A review of a minibinder against the Bombilactobacillus YhbY family protein

The surface the binder covered was a largely hydrophobic patch formed by two helices and nearby loops, with acidic and amide side chains around it. It belonged to a putative RNA-binding protein of the YhbY family from Bombilactobacillus. All structures and changes in binding described here were computed, and none was checked by experiment.

Target sequence: MLNKQQQRFLKKRAQKLPASLQIGKNGLAVTNLEQLQQQLNNQELVKVSVLQNAIVSPIDVITAVQNFDRRILKIQAIGRVIVFYKRAPQKAKRNLSLEVDQIR

Starting binder, 73 residues: SRAEEARLLAILARMIQANRNGEDGSEENRRDLAELRKMRGSAILRQALEEEIRAASPRDRRTVRAALRIISQ

The predicted pose of the binder on its target:
């Protein structure tokens, strides 16, 4: 569970993040969920763009992602852009989450 | 509905990972199989699984076909 200061820190960090995953007209697929999880396992913070031509809504995407992996947290959803956070399962990949843990 | 498809895809993605990890017998996978059984009778969800079969790697197709069999019973 992230407190308000930790969420604010992650939102600020996400401002400079380019979207590294897009969901388009073909909708949501297992491959999208797996790609997001892999990126989060390595980078801990990922920005997803749900393109205007997508047949799924951002809310559908958030729901699917959190059902798929309960360790994935939604940090921000503004329009069709969603920021997700996950503590990396490999300790060697934990950089951002170590910074987050120091915030009270 | 799109919400039901999104839920199906999340369950399927978990089942694929369970199979890859040798965890088909886990309590989590048993719960996912039970949730699939509640999705029986939906032509839309069956069609979504048929599309996932075509996209799946050869390794994962067995799991996707198993899911299709469950919701088609």
């Amino acid at each position: 569970m992230l407190n308000k200061q930790q969420q604010r820190f992650l939102k600020k960090r996400a401002q400079k993040l380019p979207a590294s995953l897009q969901i388009g007209k073909n909708g949501l697929a297992v491959t999208n969920l797996e790609q997001l999880q892999q990126q989060l396992n390595n980078q801990e913070l990922v920005k997803v763009s749900v393109l205007q031509n997508a047949i799924v809504s951002p809310i559908d995407v958030i729901t699917a992602v959190q059902n798929f992996d309960r360790r994935i947290l939604k940090i921000q959803a503004i329009g069709r852009v969603i920021v997700f956070y996950k503590r990396a399962p490999q300790k060697a990949k934990r950089n951002l989450s170590l910074e987050v843990d120091q915030i009270r | 509905s799109r919400a039901e498809e999104a839920r199906l895809l999340a369950i399927l993605a978990r089942m694929i990972q369970a199979n890859r990890n040798g965890e088909d017998g886990s309590e989590e996978n048993r719960r996912d199989l039970a949730e699939l059984r509640k999705m029986r009778g939906s032509a839309i969800l069956r069609q979504a699984l048929e599309e996932e079969i075509r996209a799946a790697s050869p390794r994962d197709r067995r799991t996707v076909r198993a899911a299709l069999r469950i919701i088609s019973q």

The binder laid its first helix across the patch, from Arg2 beside the target's Ile55 to Arg20 in a salt bridge with the target's Glu34. Each variant was built on the baseline, the best design up to that point, and compared with it. All replacements were in the binder.

Against the target, the p.Ala13Met/p.Ile16Asn/p.Gln17Val/p.Glu52Ser variant was predicted to perform far worse than the baseline. Ala13 had rested on the target's Val30 and Phe68, while Gln17 had hydrogen-bonded to its Gln37 and leaned on Phe68. The binder's Glu52 had also met Val30, which Ile16 only grazed. No reliable complex emerged. Methionine may have crowded a tight space, and valine could not supply the hydrogen bond, but the effects could not be separated.

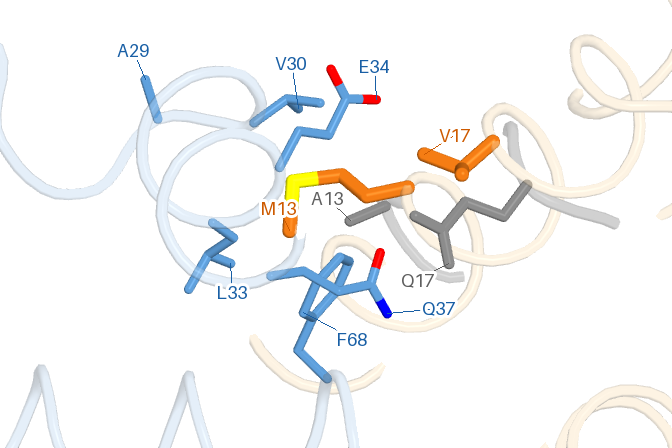
The p.Ala13Met/p.Gln17Val replacements near the target's Val30, Gln37 and Phe68, with old side chains gray, new ones orange and target residues blue. These views use one predicted model apiece and draw its polar contacts as dashes; only those that persist from model to model count as bonds in the text.

In terms of predicted binding, p.Arg2His left the binder on par with the baseline. Histidine, like arginine, lay against the target's Ile55 and hydrogen-bonded to its backbone, suggesting that this end of the helix did not depend on a long, charged side chain. Arg2 was retained.

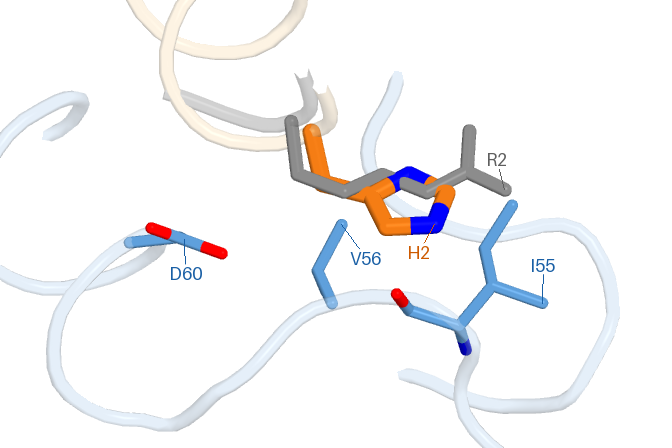
The p.Arg2His replacement beside the target's Ile55, Val56 and Asp60.

Compared with the baseline, p.Ile44Ser produced tighter modelled binding. Position 44 lay in the binder's third helix, where neither isoleucine nor the small, polar serine made lasting contact with the target. The contacts did not explain the gain. This variant became the baseline.

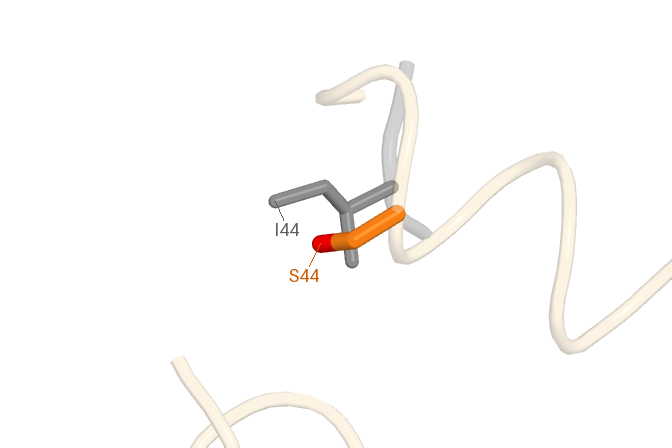
The p.Ile44Ser replacement, with no target residue near enough to draw.

The p.Arg2Tyr/p.Ala3Val/p.Ala10Val/p.Ala13Asp variant showed much poorer predicted binding and had no dependable placement on the target. Ala10 had fitted against the target's Ala64, Asn67 and Phe68, and Ala13 against its Val30 and Phe68. Branched valine in the first spot and a carboxylate in the greasy second one were both plausible causes. The changes at Arg2, beside the target's Ile55, and Ala3, just brushing its Asp60, could not be excluded.

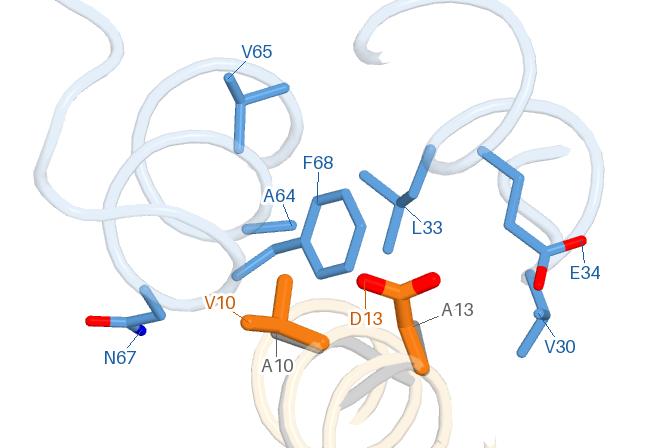
The p.Ala10Val/p.Ala13Asp replacements overlaid on the earlier pose, near the target's Val30, Ala64, Asn67 and Phe68.

With p.Arg2Ile/p.Arg14Tyr/p.Gln17Arg/p.Arg20Ala, computed binding went down steeply. Each original residue had made a polar link to the target: Arg2 to the backbone of Ile55, Arg14 to the backbone of Asn67, Gln17 to Gln37, and Arg20 to Glu34. The variant could not be positioned with confidence. Disturbing these links together probably removed much of what aligned the helix, though no single replacement could be blamed from this result.

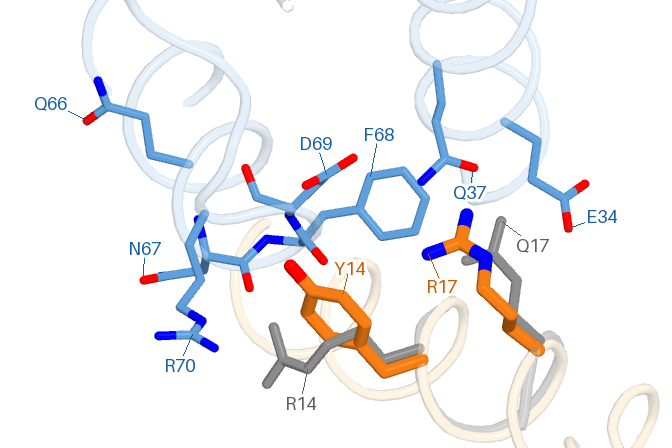
The p.Arg14Tyr/p.Gln17Arg replacements overlaid on the earlier pose, near the target's Gln37, Asn67 and Phe68.

On its own, p.Arg14Glu sharply lowered predicted affinity. Arginine had lain along the target's Phe68 while hydrogen-bonding to the backbone of its Asn67. Glutamate is shorter and cannot donate such a bond. The binder adopted a different pose, in which Glu14 formed a salt bridge with the target's Lys47, and that pairing apparently did not make up for the original fit.

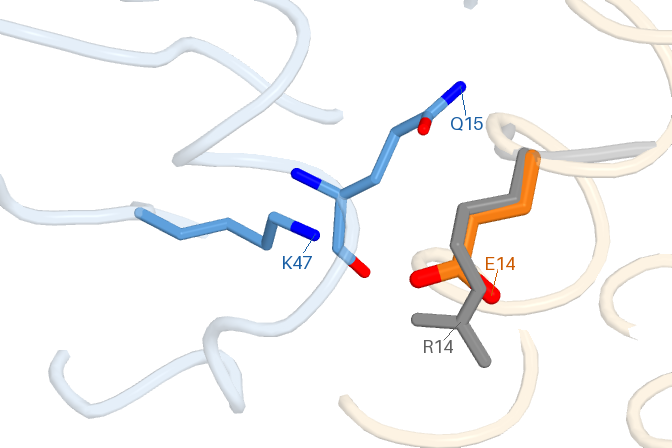
The p.Arg14Glu replacement near the target's Gln15 and Lys47, with the old binder overlaid on the new pose.

The p.Leu12Tyr variant was expected to perform far worse against the target than the baseline. Tyrosine still touched the target's Val30, as leucine had. The binder's Leu9 and Ile16 gained contact with that valine, and Leu9 also reached the target's Leu33. However, the binder's Glu52 lost both its packing on Val30 and the hydrogen bond it made to that residue's backbone in the baseline. The larger ring may have pushed the third helix away, at a cost the new packing did not repay.

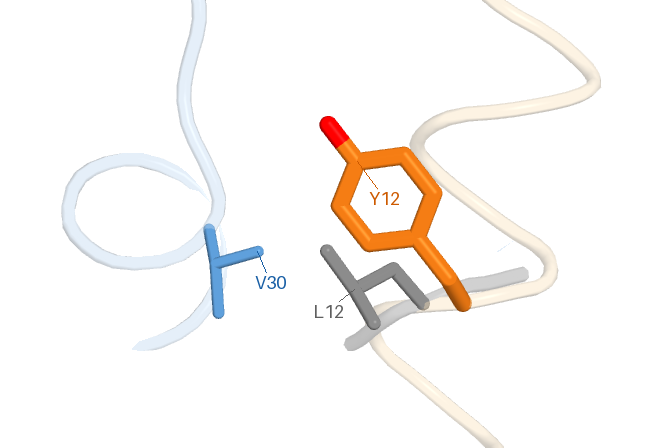
The p.Leu12Tyr replacement against the target's Val30.

For binding, p.Asp24Glu presumably made the binder equal to the baseline. The residue sat in a binder loop, with no sustained target contact before or after, and the replacement kept its charge while adding only a methylene. It was not carried forward.

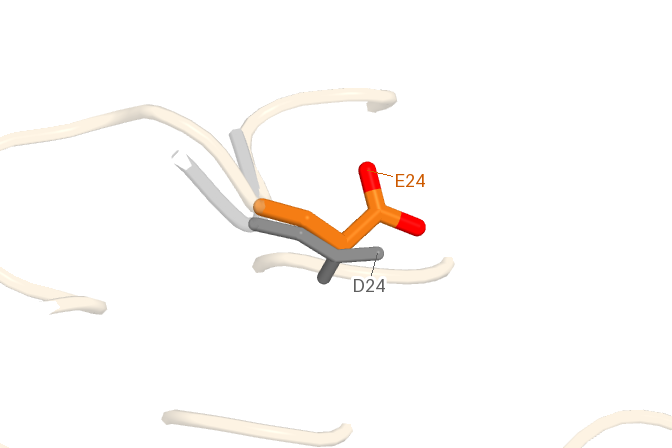
The p.Asp24Glu replacement, with no target residue within drawing range.

Relative to the baseline, p.Leu9Asn produced much looser predicted binding. Leucine had nestled against the target's Leu28. Asparagine instead hydrogen-bonded to the backbone of Leu28 and touched the target's Val30, while the binder's Ala13 lost its contact with Val30 and Glu52 lost its hydrogen bond there. A new polar bond seemed a poor trade for hydrophobic packing and the fit of the neighbors.

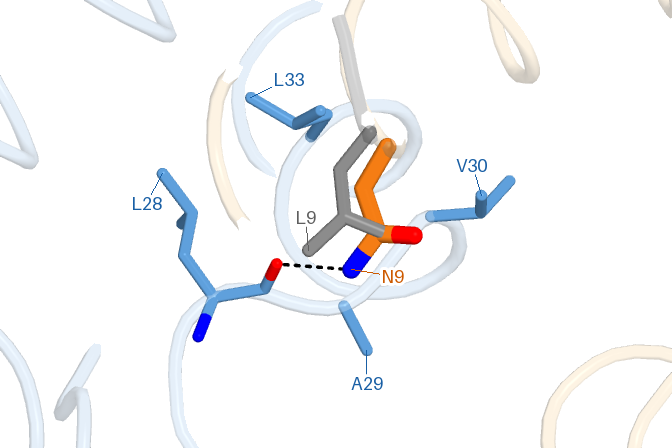
The p.Leu9Asn replacement among the target's Leu28, Ala29, Val30 and Leu33.

The p.Ala6Leu/p.Arg7Gln/p.Leu9Phe/p.Leu12Gln variant showed poorer computed binding. Phe9 spread beyond the target's Leu28 to its Ala29, Val30 and Leu33, and Leu6 pressed on its Asp60 and Thr63, where alanine had made only light contact. Gln7, like arginine, just skimmed the target's Asn67. Gln12, though, gave up Val30, which Ile16 picked up. The binder's Arg2 exchanged the target's Ile55 for a salt bridge with its Asp60, and Gln17 came off Phe68. The added bulk may have shifted the helix, but the loss belonged to the set as a whole.

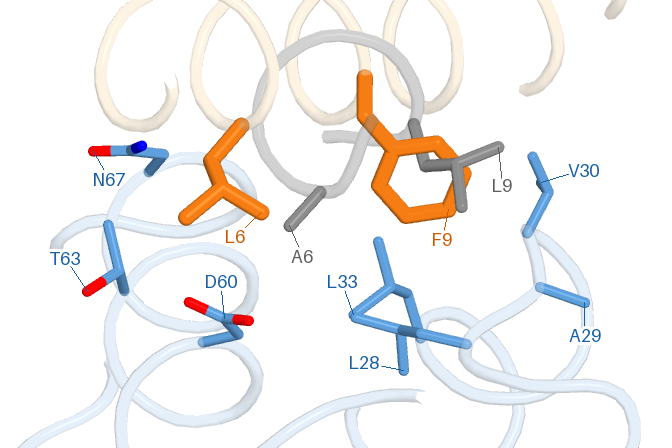
The p.Ala6Leu/p.Leu9Phe replacements near the target's Leu28, Val30, Leu33, Asp60 and Thr63.

Modelled binding fell a long way with p.Arg14Phe, and no convincing complex was obtained. An aromatic ring might in principle pack against the target's Phe68, as arginine had, but it could not hydrogen-bond to the backbone of the target's Asn67. Together with the glutamate result, this suggested that the position needed arginine's reach and donor groups.

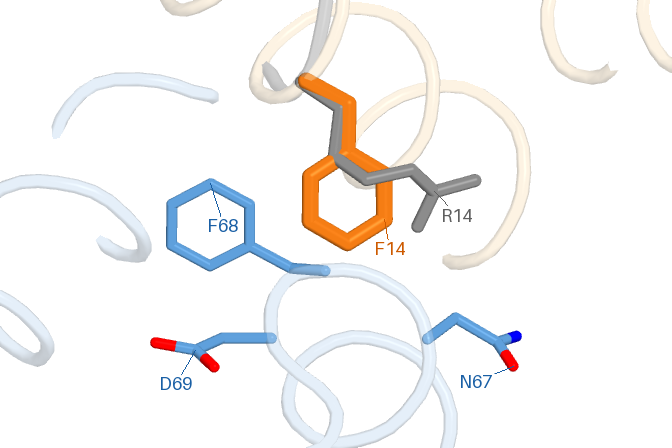
The p.Arg14Phe replacement overlaid on the earlier pose, beside the target's Asn67, Phe68 and Asp69.

The p.Arg7Ile replacement raised predicted affinity. At the edge of the interface, arginine had only brushed the target's Asn67, and isoleucine lightly touched both Asn67 and the target's Thr63. The binder's neighboring Ala6 also settled onto Thr63. A compact hydrophobic side chain may have let this turn of the helix sit closer. The variant became the baseline.

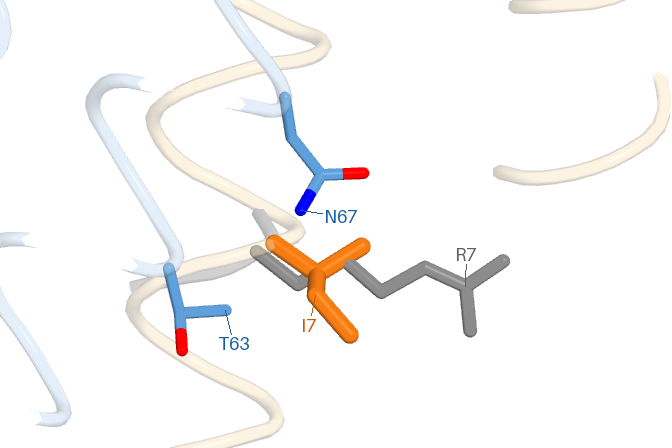
The p.Arg7Ile replacement beside the target's Thr63 and Asn67.

Against the target, p.Ala3Arg/p.Ala6Pro/p.Asn19Gly/p.Asn21Arg was predicted to perform better than the baseline. Pro6 kept alanine's contacts with the target's Asp60, Thr63 and Ala64. Arg3 lost alanine's faint touch on Asp60, positions 19 and 21 stayed clear of the target, and the binder's Arg2 no longer packed against the target's Ile55. Proline's compact ring may have suited the surface, but the contacts offered no clear explanation and no replacement was tested alone. All four were carried forward.

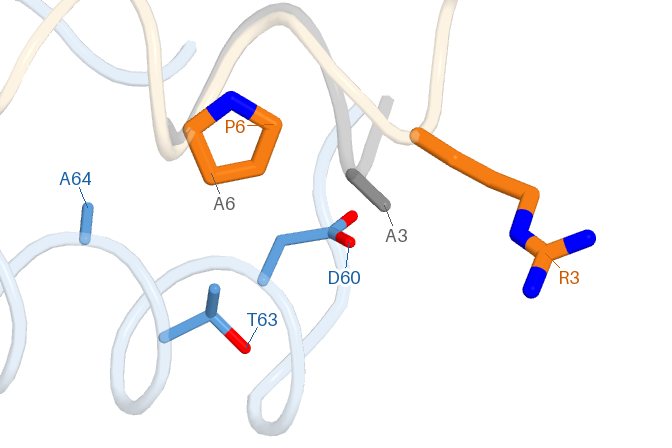
The p.Ala3Arg/p.Ala6Pro replacements near the target's Asp60, Thr63 and Ala64.

In terms of expected binding, p.Leu9Asp made the binder far inferior to the baseline. It put a charge where leucine had met the target's Leu28, and the binder no longer had a well-defined position. As with asparagine, a short polar side chain appeared unsuited to this hydrophobic spot.

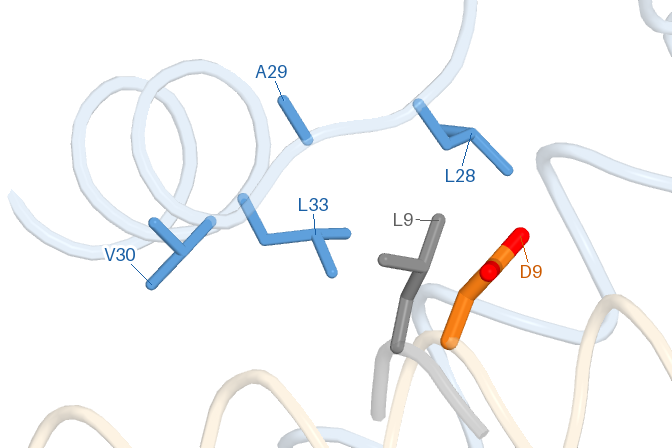
The p.Leu9Asp replacement overlaid near the target's Leu28, Ala29, Val30 and Leu33.

Compared with the baseline, p.Pro6Leu/p.Leu9Met/p.Ala13Arg/p.Glu52Arg produced far looser modelled binding, with no trustworthy pose. Pro6 had sat against the target's Asp60, Thr63 and Ala64, Leu9 against its Leu28, and Ala13 and Glu52 around its Val30. Arginine at position 13 probably added bulk and charge where there was little room, and at position 52 it removed the carboxylate that had bonded to the Val30 backbone. The individual contributions remained unknown.

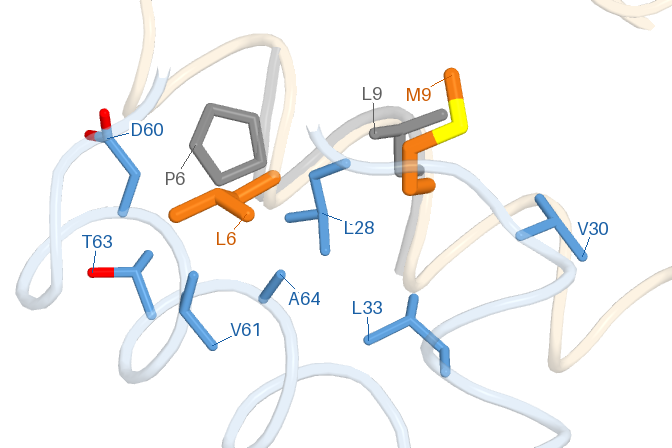
The p.Pro6Leu/p.Leu9Met replacements overlaid on the earlier pose, near the target's Leu28, Asp60, Thr63 and Ala64.

The p.Gln17Arg variant showed much poorer predicted binding. Arginine preserved glutamine's hydrogen bond to the target's Gln37, but lost the packing on its Phe68 and brought a positive charge close to its Arg71. Repulsion and lost packing were the likely costs, and keeping the hydrogen bond was not enough.

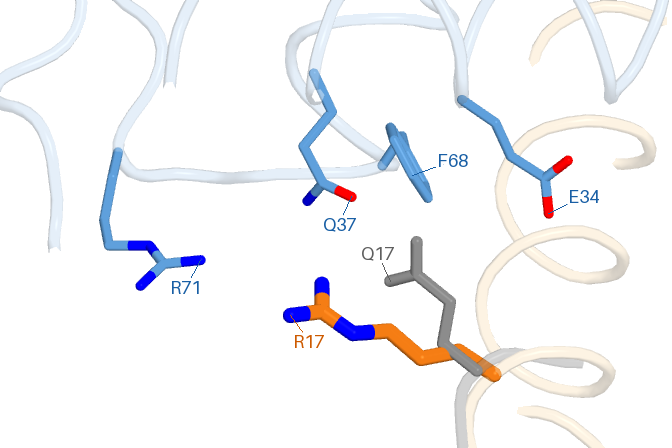
The p.Gln17Arg replacement among the target's Glu34, Gln37, Phe68 and Arg71.

The best design overall carried p.Ala3Arg/p.Ala6Pro/p.Arg7Ile/p.Asn19Gly/p.Asn21Arg/p.Ile44Ser. It was predicted to bind far better than the starting binder, with a confidently modelled interface.

Final binder: SRREEPILLAILARMIQAGRRGEDGSEENRRDLAELRKMRGSASLRQALEEEIRAASPRDRRTVRAALRIISQ

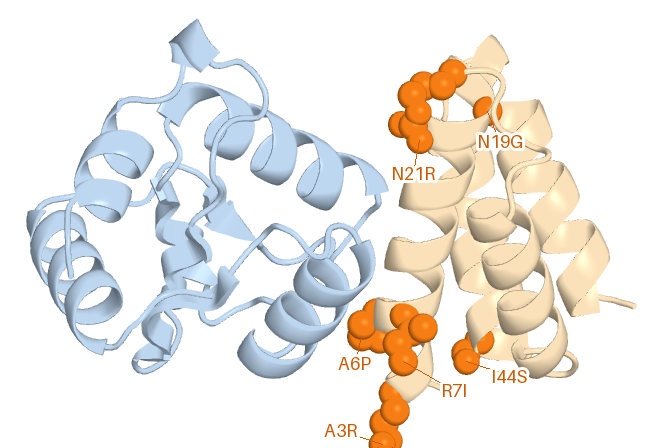
The whole final complex, with the target pale blue, the binder pale orange and side chains that differ from the start as orange spheres.

The predictions favored a helix presenting small or aliphatic side chains to the target's hydrophobic patch. The binder's Leu9 covered the target's Leu28, Leu12 covered Val30, and Ala10 and Ala13 fitted close to Phe68, although those alanines were only ever replaced in combinations. At the margin, Pro6 met the target's Asp60, Thr63 and Ala64, and isoleucine was preferred to arginine at position 7.

Around this core, the models favored arginine at binder position 14 for the target's Asn67 backbone and Phe68, and neutral glutamine at 17 for its Gln37 and Phe68. The binder's Glu52 bonded to the target's Val30 backbone and Arg20 paired with its Glu34, though neither was tested alone. The predictions argued against short polar or acidic residues at position 9, tyrosine at 12, glutamate or phenylalanine at 14, and arginine at 17, near the target's Arg71. They also counseled caution with bulk or charge at 10 and 13.